Target: DUF2267 domain-containing protein from Streptomycetaceae.

Target sequence: MTTDPSEYDKAIPIVRAHLAKVERAVSKTVISHGWQPYATVRQALVEALWDEGAPDVPAQVVDMFALRISEEPDMLPF

Starting nanobody, numbered sequentially along the chain: EVQLVESGGGLVQPGRSLTLSCAASGFTVSEYVVGWYRQAPGKQRELVAAILGDRTYYADSVKGRFTISRDNAKNSIYLQMNSLRPEDTALYYCAAGRYVLGETYWGQGTQVTVSS

In silico complex, binder last:
């Protein structure tokens, strides 16, 4: 169960790089489809995730972001 | 230390122009969603404009009159406001953030008042 600190250091950039792909897909969808109906937002988000190279994001995570984007009035991550 | 410092607000007559500036320190603006919000008395805060990479977004109420821009060398964003109207009167906030990586920053706001 003990994690080698050097393995931690190597894994962090890989996780951040993948999350950066998800970040770009979410950001694009907020700008283009914020406040739109959930189904429209979800489809746009799925397409953005494919375009960014992160098609393997679990459906529950996709659902969560799509709901937030469709309901957030300010359309920014704040 | 992270800061967003706004400037350029003021009192102007209808039809005039203003440029709002937002100088960022402690982070690189080109890596963030950056934008401008406004809130008028008695109204909900609304997004005015945002920029991410080469993409821009404008609220319908300001399209054709306002332009957002980013100067990466000065680590700053701007809002050029032309043909100002009394309904543009509001407190304008600069904001920067990311959705997944969880970093969010706000300015203090700068007042714009458009009045005869």
């Amino acid at each position: 169960m003990t994690t080698d600190p050097s393995e931690y250091d190597k894994a962090i950039p890989i996780v951040r790089a993948h999350l950066a792909k998800v970040e770009r897909a979410v950001s694009k969808t907020v700008i283009s489809h914020g406040w739109q109906p959930y189904a429209t937002v979800r489809q746009a988000l799925v397409e953005a995730l494919w375009d960014e190279g992160a098609p393997d994001v679990p459906a529950q995570v996709v659902d969560m972001f799509a709901l937030r984007i469709s309901e957030e009035p300010d359309m920014l991550p704040f | 230390e992270v800061q967003l410092v706004e400037s350029g607000g003021g009192l102007v007559q209808p039809g005039r122009s203003l440029t709002l500036s937002c100088a960022a320190s402690g982070f690189t603006v080109s890596e963030y969603v950056v934008g401008w919000y406004r809130q008028a008395p008695g109204k909900q805060r609304e997004l005015v404009a945002a920029i991410l990479g080469d993409r821009t977004y404008y609220a319908d109420s300001v399209k054709g009159r306002f332009t957002i821009s980013r100067d990466n060398a000065k680590n700053s964003i701007y809002l050029q406001m032309n043909s100002l109207r009394p309904e543009d009167t509001a407190l304008y906030y600069c904001a920067a953030g990311r959705y997944v990586l969880g970093e969010t920053y706000w300015g203090q706001g700068t007042q714009v008042t458009v009045s005869s």

All structures and outcomes here come from comparing computed models, not from measurements.

## V33P + T56I

Q: Is predicted binding lower or higher after V33P + T56I?

A: Lower. Binder V33 in CDR1 rests against target P77, while T56 in CDR2 has no steady partner. The variant cannot be placed reliably on the target. Proline may distort the backbone, but the two changes are not separated here.

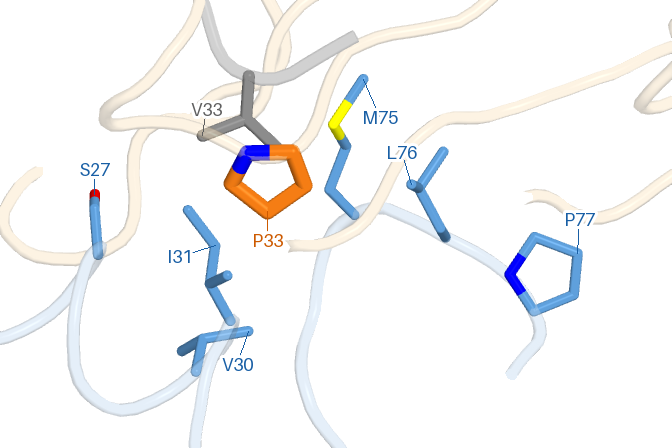
V33P near target L76 and P77, with the old side chain gray, the new one orange and target residues blue. Only one of the repeated predictions is pictured each time, with dashes for its possible hydrogen bonds; the text goes by what most predictions agree on, which may be fewer bonds.

## R98F

Q: Is R98F expected to enhance or reduce affinity?

A: It is expected to reduce it. Binder R98 in CDR3 touches target E23 and lies near the like-charged target R16. Phenylalanine would remove that repulsion, yet gives no dependable binding geometry. Arginine's positive charge beside the acidic E23 may matter more.

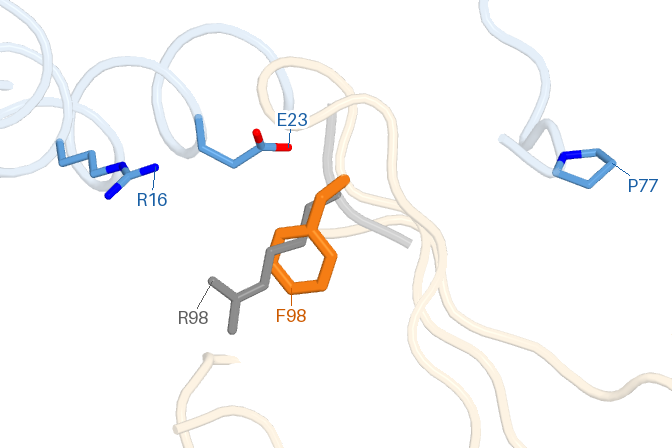
R98F with target R16, E23 and P77.

## L52R

Q: Were the binder to carry L52R, how would it fare against the current lead?

A: Far worse, by prediction. Binder L52 in CDR2 lies against S27 on a target helix. A long, charged arginine may not fit there, though its position is uncertain.

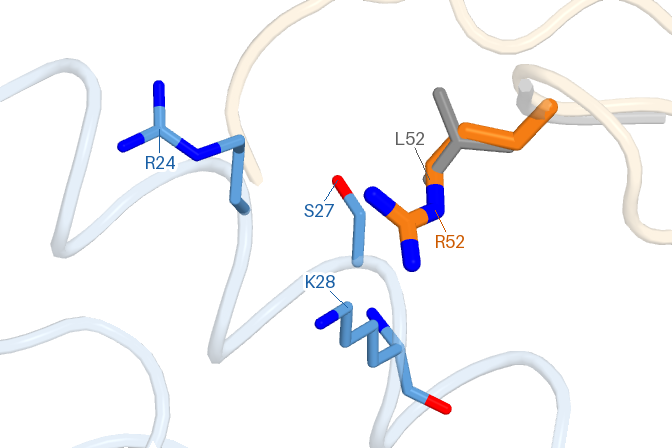
L52R laid onto the earlier pose, near target R24, S27 and K28.

## V33P + L52R

Q: Does V33P + L52R make this a better binder?

A: No, it is predicted to be worse. Both changes replace hydrophobic side chains that touch the target, at P77 and S27 respectively. No convincing arrangement emerges to replace those contacts.

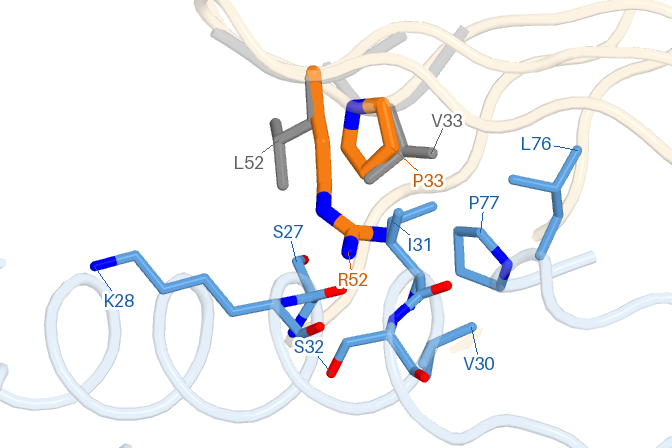
V33P + L52R laid onto the earlier pose, near target S27, I31 and P77.

## G35Y

Q: Is modelled binding lower or higher after G35Y?

A: Neither; it is essentially the same, and the change is not kept. Binder G35 in CDR1 has no steady contact, whereas tyrosine touches target M75 and L76 and hydrogen-bonds to the M75 backbone. The binder also reaches target K28 and I31, but its A95 loses target F78, so gains and losses may cancel.

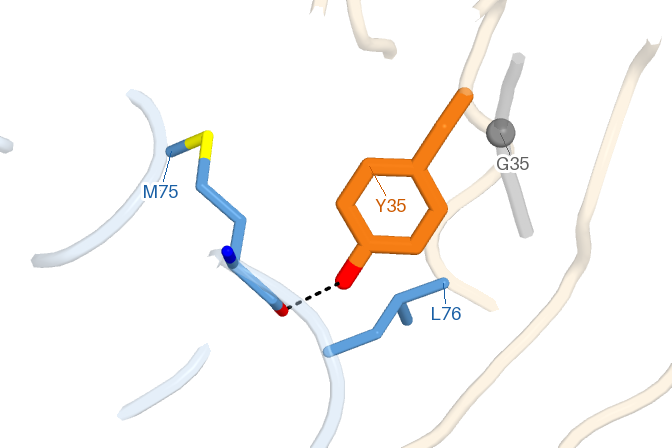
G35Y with target M75 and L76.

## R98S

Q: Should R98S raise or lower affinity?

A: It is expected to lower it. Serine is probably too short to preserve arginine's contact with target E23, though the complex is poorly defined. Small and large neutral replacements both fall behind, suggesting that arginine's charge or flexible reach is useful.

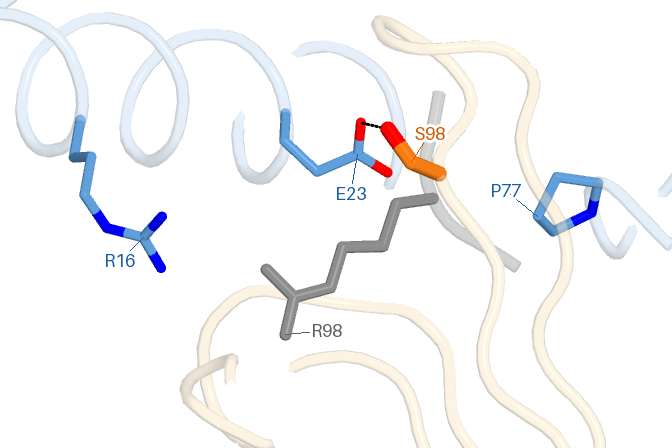
R98S with target R16, E23 and P77.

## R55Y

Q: With R55Y, how would the binder compare with the current lead?

A: It is predicted to fare worse. Binder R55 in CDR2 has no steady target contact in this lead, and the tyrosine variant has no reliable placement. The contacts do not explain the loss.

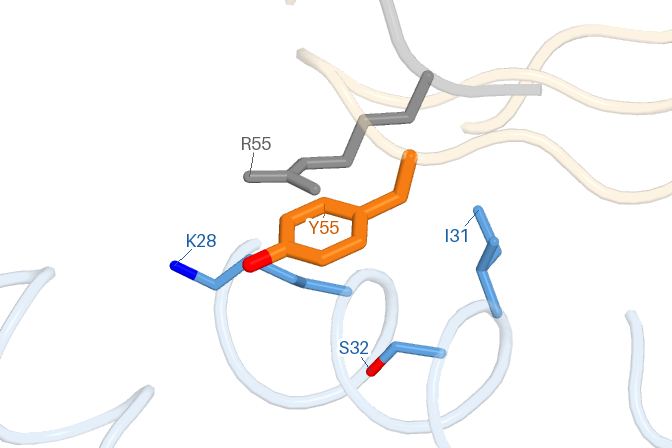
R55Y with target K28, I31 and S32.

## Y57F

Q: Does Y57F improve the binder?

A: Yes, predicted binding improves, and this becomes the current lead. Binder Y57 in CDR2 has no steady partner, but phenylalanine settles against target D74 and L76. Removing the hydroxyl may let the ring sit more comfortably beside the leucine. Binder L52 also gains contact with target V30, binder R55 hydrogen-bonds to that residue's backbone, and binder L101 presses against target E23.

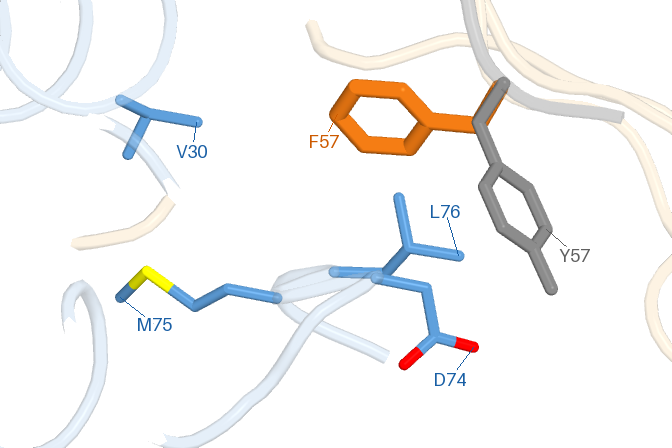
Y57F near target D74 and L76, with the old binder laid onto the new pose.

## V33I + G97F

Q: Is computed binding lower or higher after V33I + G97F?

A: About the same, so neither change is kept. Binder residue 33 moves from target P77 and F78 to S27, V30 and I31 on the helix. In CDR3, G97 only grazes target P77 and F78, whereas phenylalanine lies along M75, L76 and P77. The binder shifts: its Y37 trades target F78 for D74 and L76, and its L47 and L52 lose contacts. The interface seems rearranged without net benefit.

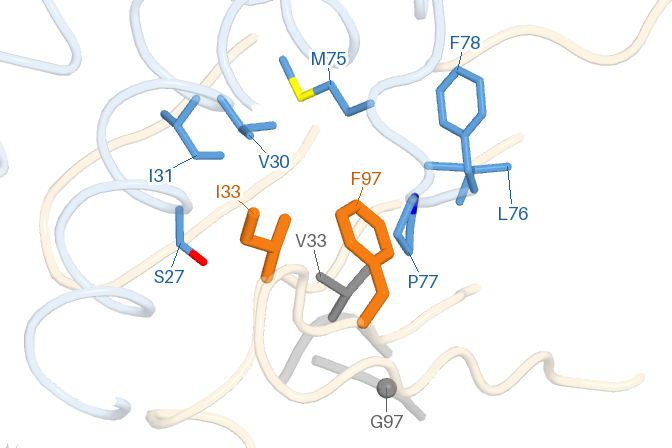
V33I + G97F with target S27, V30, I31 and M75 through F78.

## D54V + V100Y

Q: Is D54V + V100Y expected to enhance or reduce affinity?

A: It is expected to reduce it sharply. Binder D54 in CDR2 only brushes target I31, but V100 in CDR3 nestles among target L19, V22, E23, V26 and F65. Tyrosine may be too bulky for this mostly hydrophobic patch, although the variant's geometry is uncertain and neither change is tested alone.

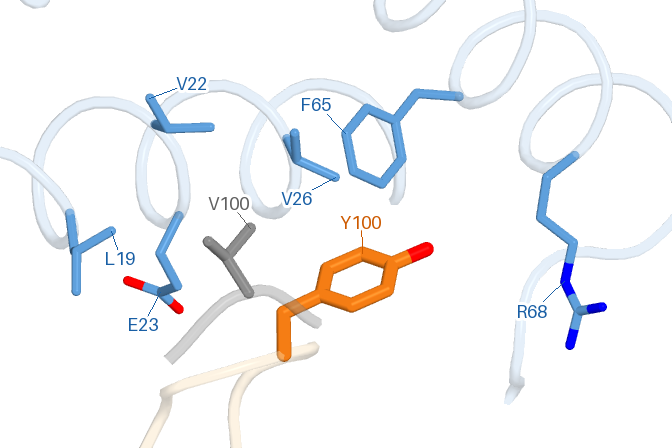
V100Y with target L19, V22, E23, V26 and F65.

## V33P

Q: Were the current lead to carry V33P alone, how would it fare?

A: Far worse, according to the prediction. Binder V33 now touches both target P77 and F78, and with proline no trustworthy pose remains. Proline restricts the backbone and lacks an amide hydrogen, which may disturb the surface holding this target loop.

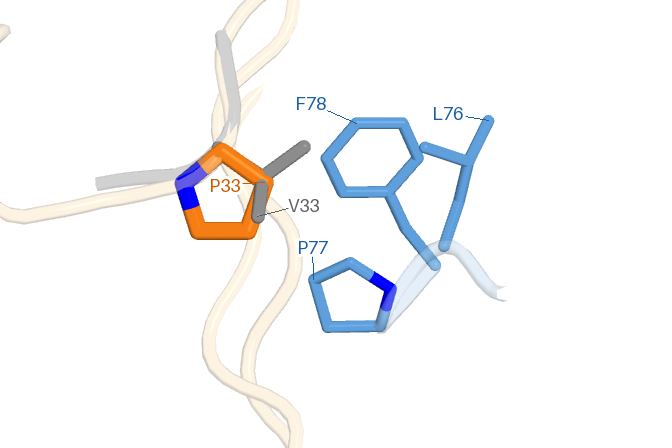
V33P laid onto the earlier pose, near target L76, P77 and F78.

## Y99V

Q: Does Y99V make a better binder?

A: No, a worse one in the model. Binder Y99 in CDR3 bridges the target helix (V26, V30) and loop (M75, L76, P77), hydrogen-bonding to the M75 backbone. Valine keeps the backbone hydrogen bond to target E23 but otherwise touches only S27 and M75. The pose shifts, taking binder V33 off target P77 and binder L47 off target L76. Valine appears too short to form the bridge.

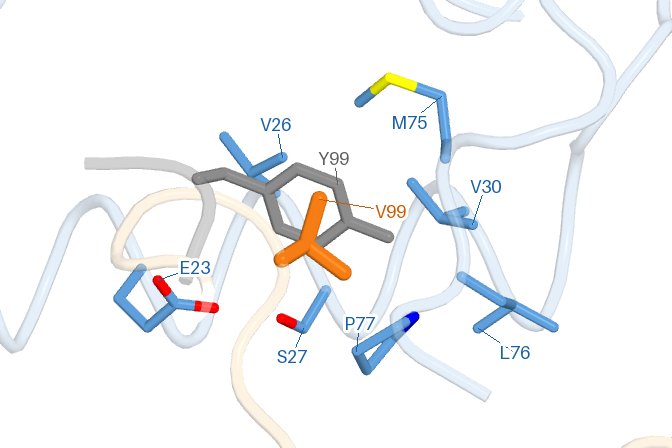
Y99V with target E23, V26, V30, M75, L76 and P77.

## R55L + L101G

Q: Is predicted binding lower or higher after R55L + L101G?

A: Much lower. Binder R55 hydrogen-bonds to the backbone of target V30 and I31, while L101 in CDR3 touches target L19 and E23. Leucine's side chain cannot donate hydrogen bonds, and glycine offers no side chain to cover L19. Either could matter, as the new complex is unresolved.

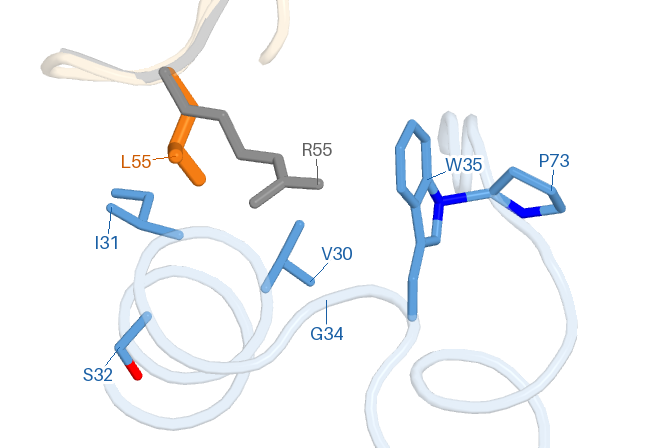
R55L laid onto the earlier pose, near target V30 and I31.

## F57V + A95V

Q: Should F57V + A95V enhance or reduce affinity?

A: It is expected to enhance it greatly, and both changes enter the current lead. Binder V57 keeps target D74 but gives up L76. In CDR3, V95 touches target F78 as alanine does, perhaps filling the space beside the ring better. Binder Y99 gains target S27, while binder L52 and R55 stop resting on target I31. These modest differences do not fully explain the gain, and neither change can be credited alone.

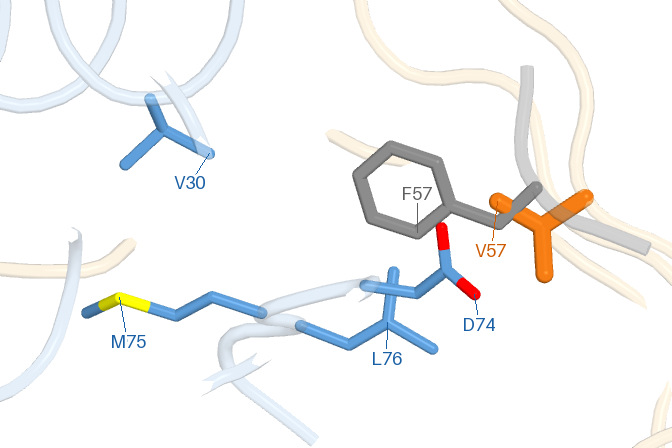
F57V with target V30, D74, M75 and L76.

## L52R + G97K

Q: With L52R + G97K, how would the binder compare with the current lead?

A: It is predicted to fare far worse. Binder L52 now meets target L76, and binder G97 skims target P77 and F78. Two long, charged side chains probably suit this hydrophobic stretch poorly, though the model cannot place them with confidence.

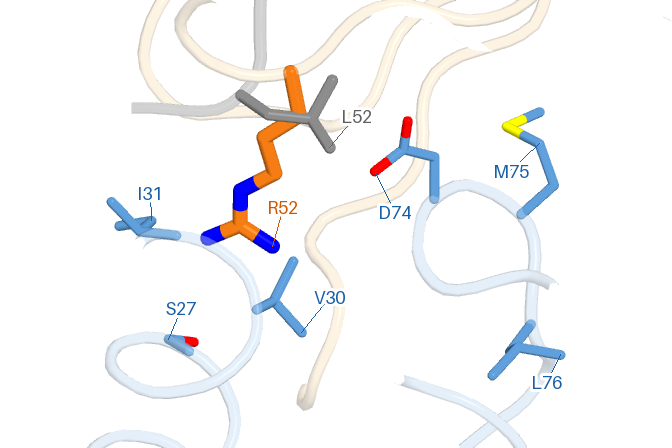
L52R with target S27, V30, D74 and L76.

## D54T + L101K

Q: Does D54T + L101K make this a better binder?

A: No, a far worse one by prediction. Binder residue 54 loses its faint contact with target I31. Binder L101 covers target L19 and makes a backbone hydrogen bond to E23, whereas lysine hardly reaches E23. Binder V100 also loses target L19, and the salt bridge from binder E103 to target R16 disappears, although binder R55 gains target W35. The disrupted CDR3 points toward lysine as the cause, without isolating it.

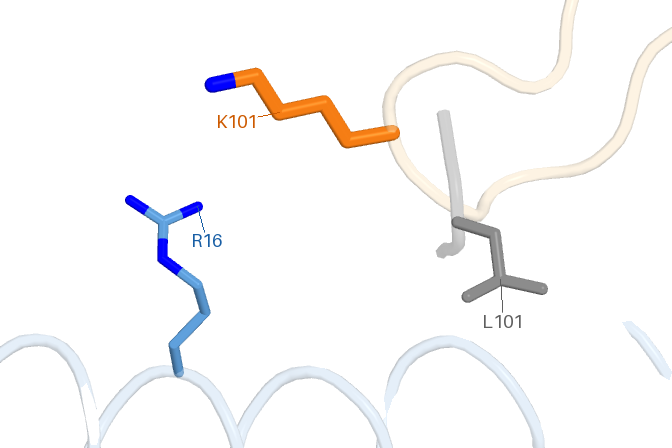
L101K near target R16, with the old binder laid onto the new pose.

## What the target favors

The best design carries Y57V + A95V relative to the start and is predicted to bind far better, with moderate confidence in its interface.

Final sequence: EVQLVESGGGLVQPGRSLTLSCAASGFTVSEYVVGWYRQAPGKQRELVAAILGDRTVYADSVKGRFTISRDNAKNSIYLQMNSLRPEDTALYYCVAGRYVLGETYWGQGTQVTVSS

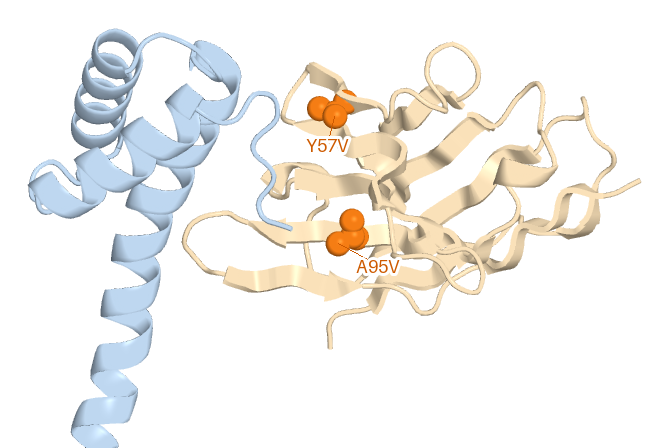
The final complex, with the target pale blue, the binder pale orange and the changed side chains, V57 and V95, as orange spheres.

The predictions favor a binder that holds both the target helix and the terminal loop. In CDR3, that means a bridging tyrosine at 99, compact hydrophobic V100 and hydrophobic L101, all making backbone hydrogen bonds to target E23. Arginine is preferred at binder position 98, and binder E103 pairs with target R16.

Target L76, P77 and F78 favor a largely nonpolar surface, supplied by binder V33, Y37, L47, A50, L52 and V95. Beside it, binder V57 touches target D74, and binder R55 forms a salt bridge with that aspartate. The valines at 57 and 95 are supported as a pair.

The predictions argue against proline at binder position 33, arginine at 52 and shrinking Y99 to valine. Paired changes also caution against bulk at 100 and glycine or lysine at 101. Aromatics added at 35 or 97 make new contacts, but their variants lose others and bring no predicted gain.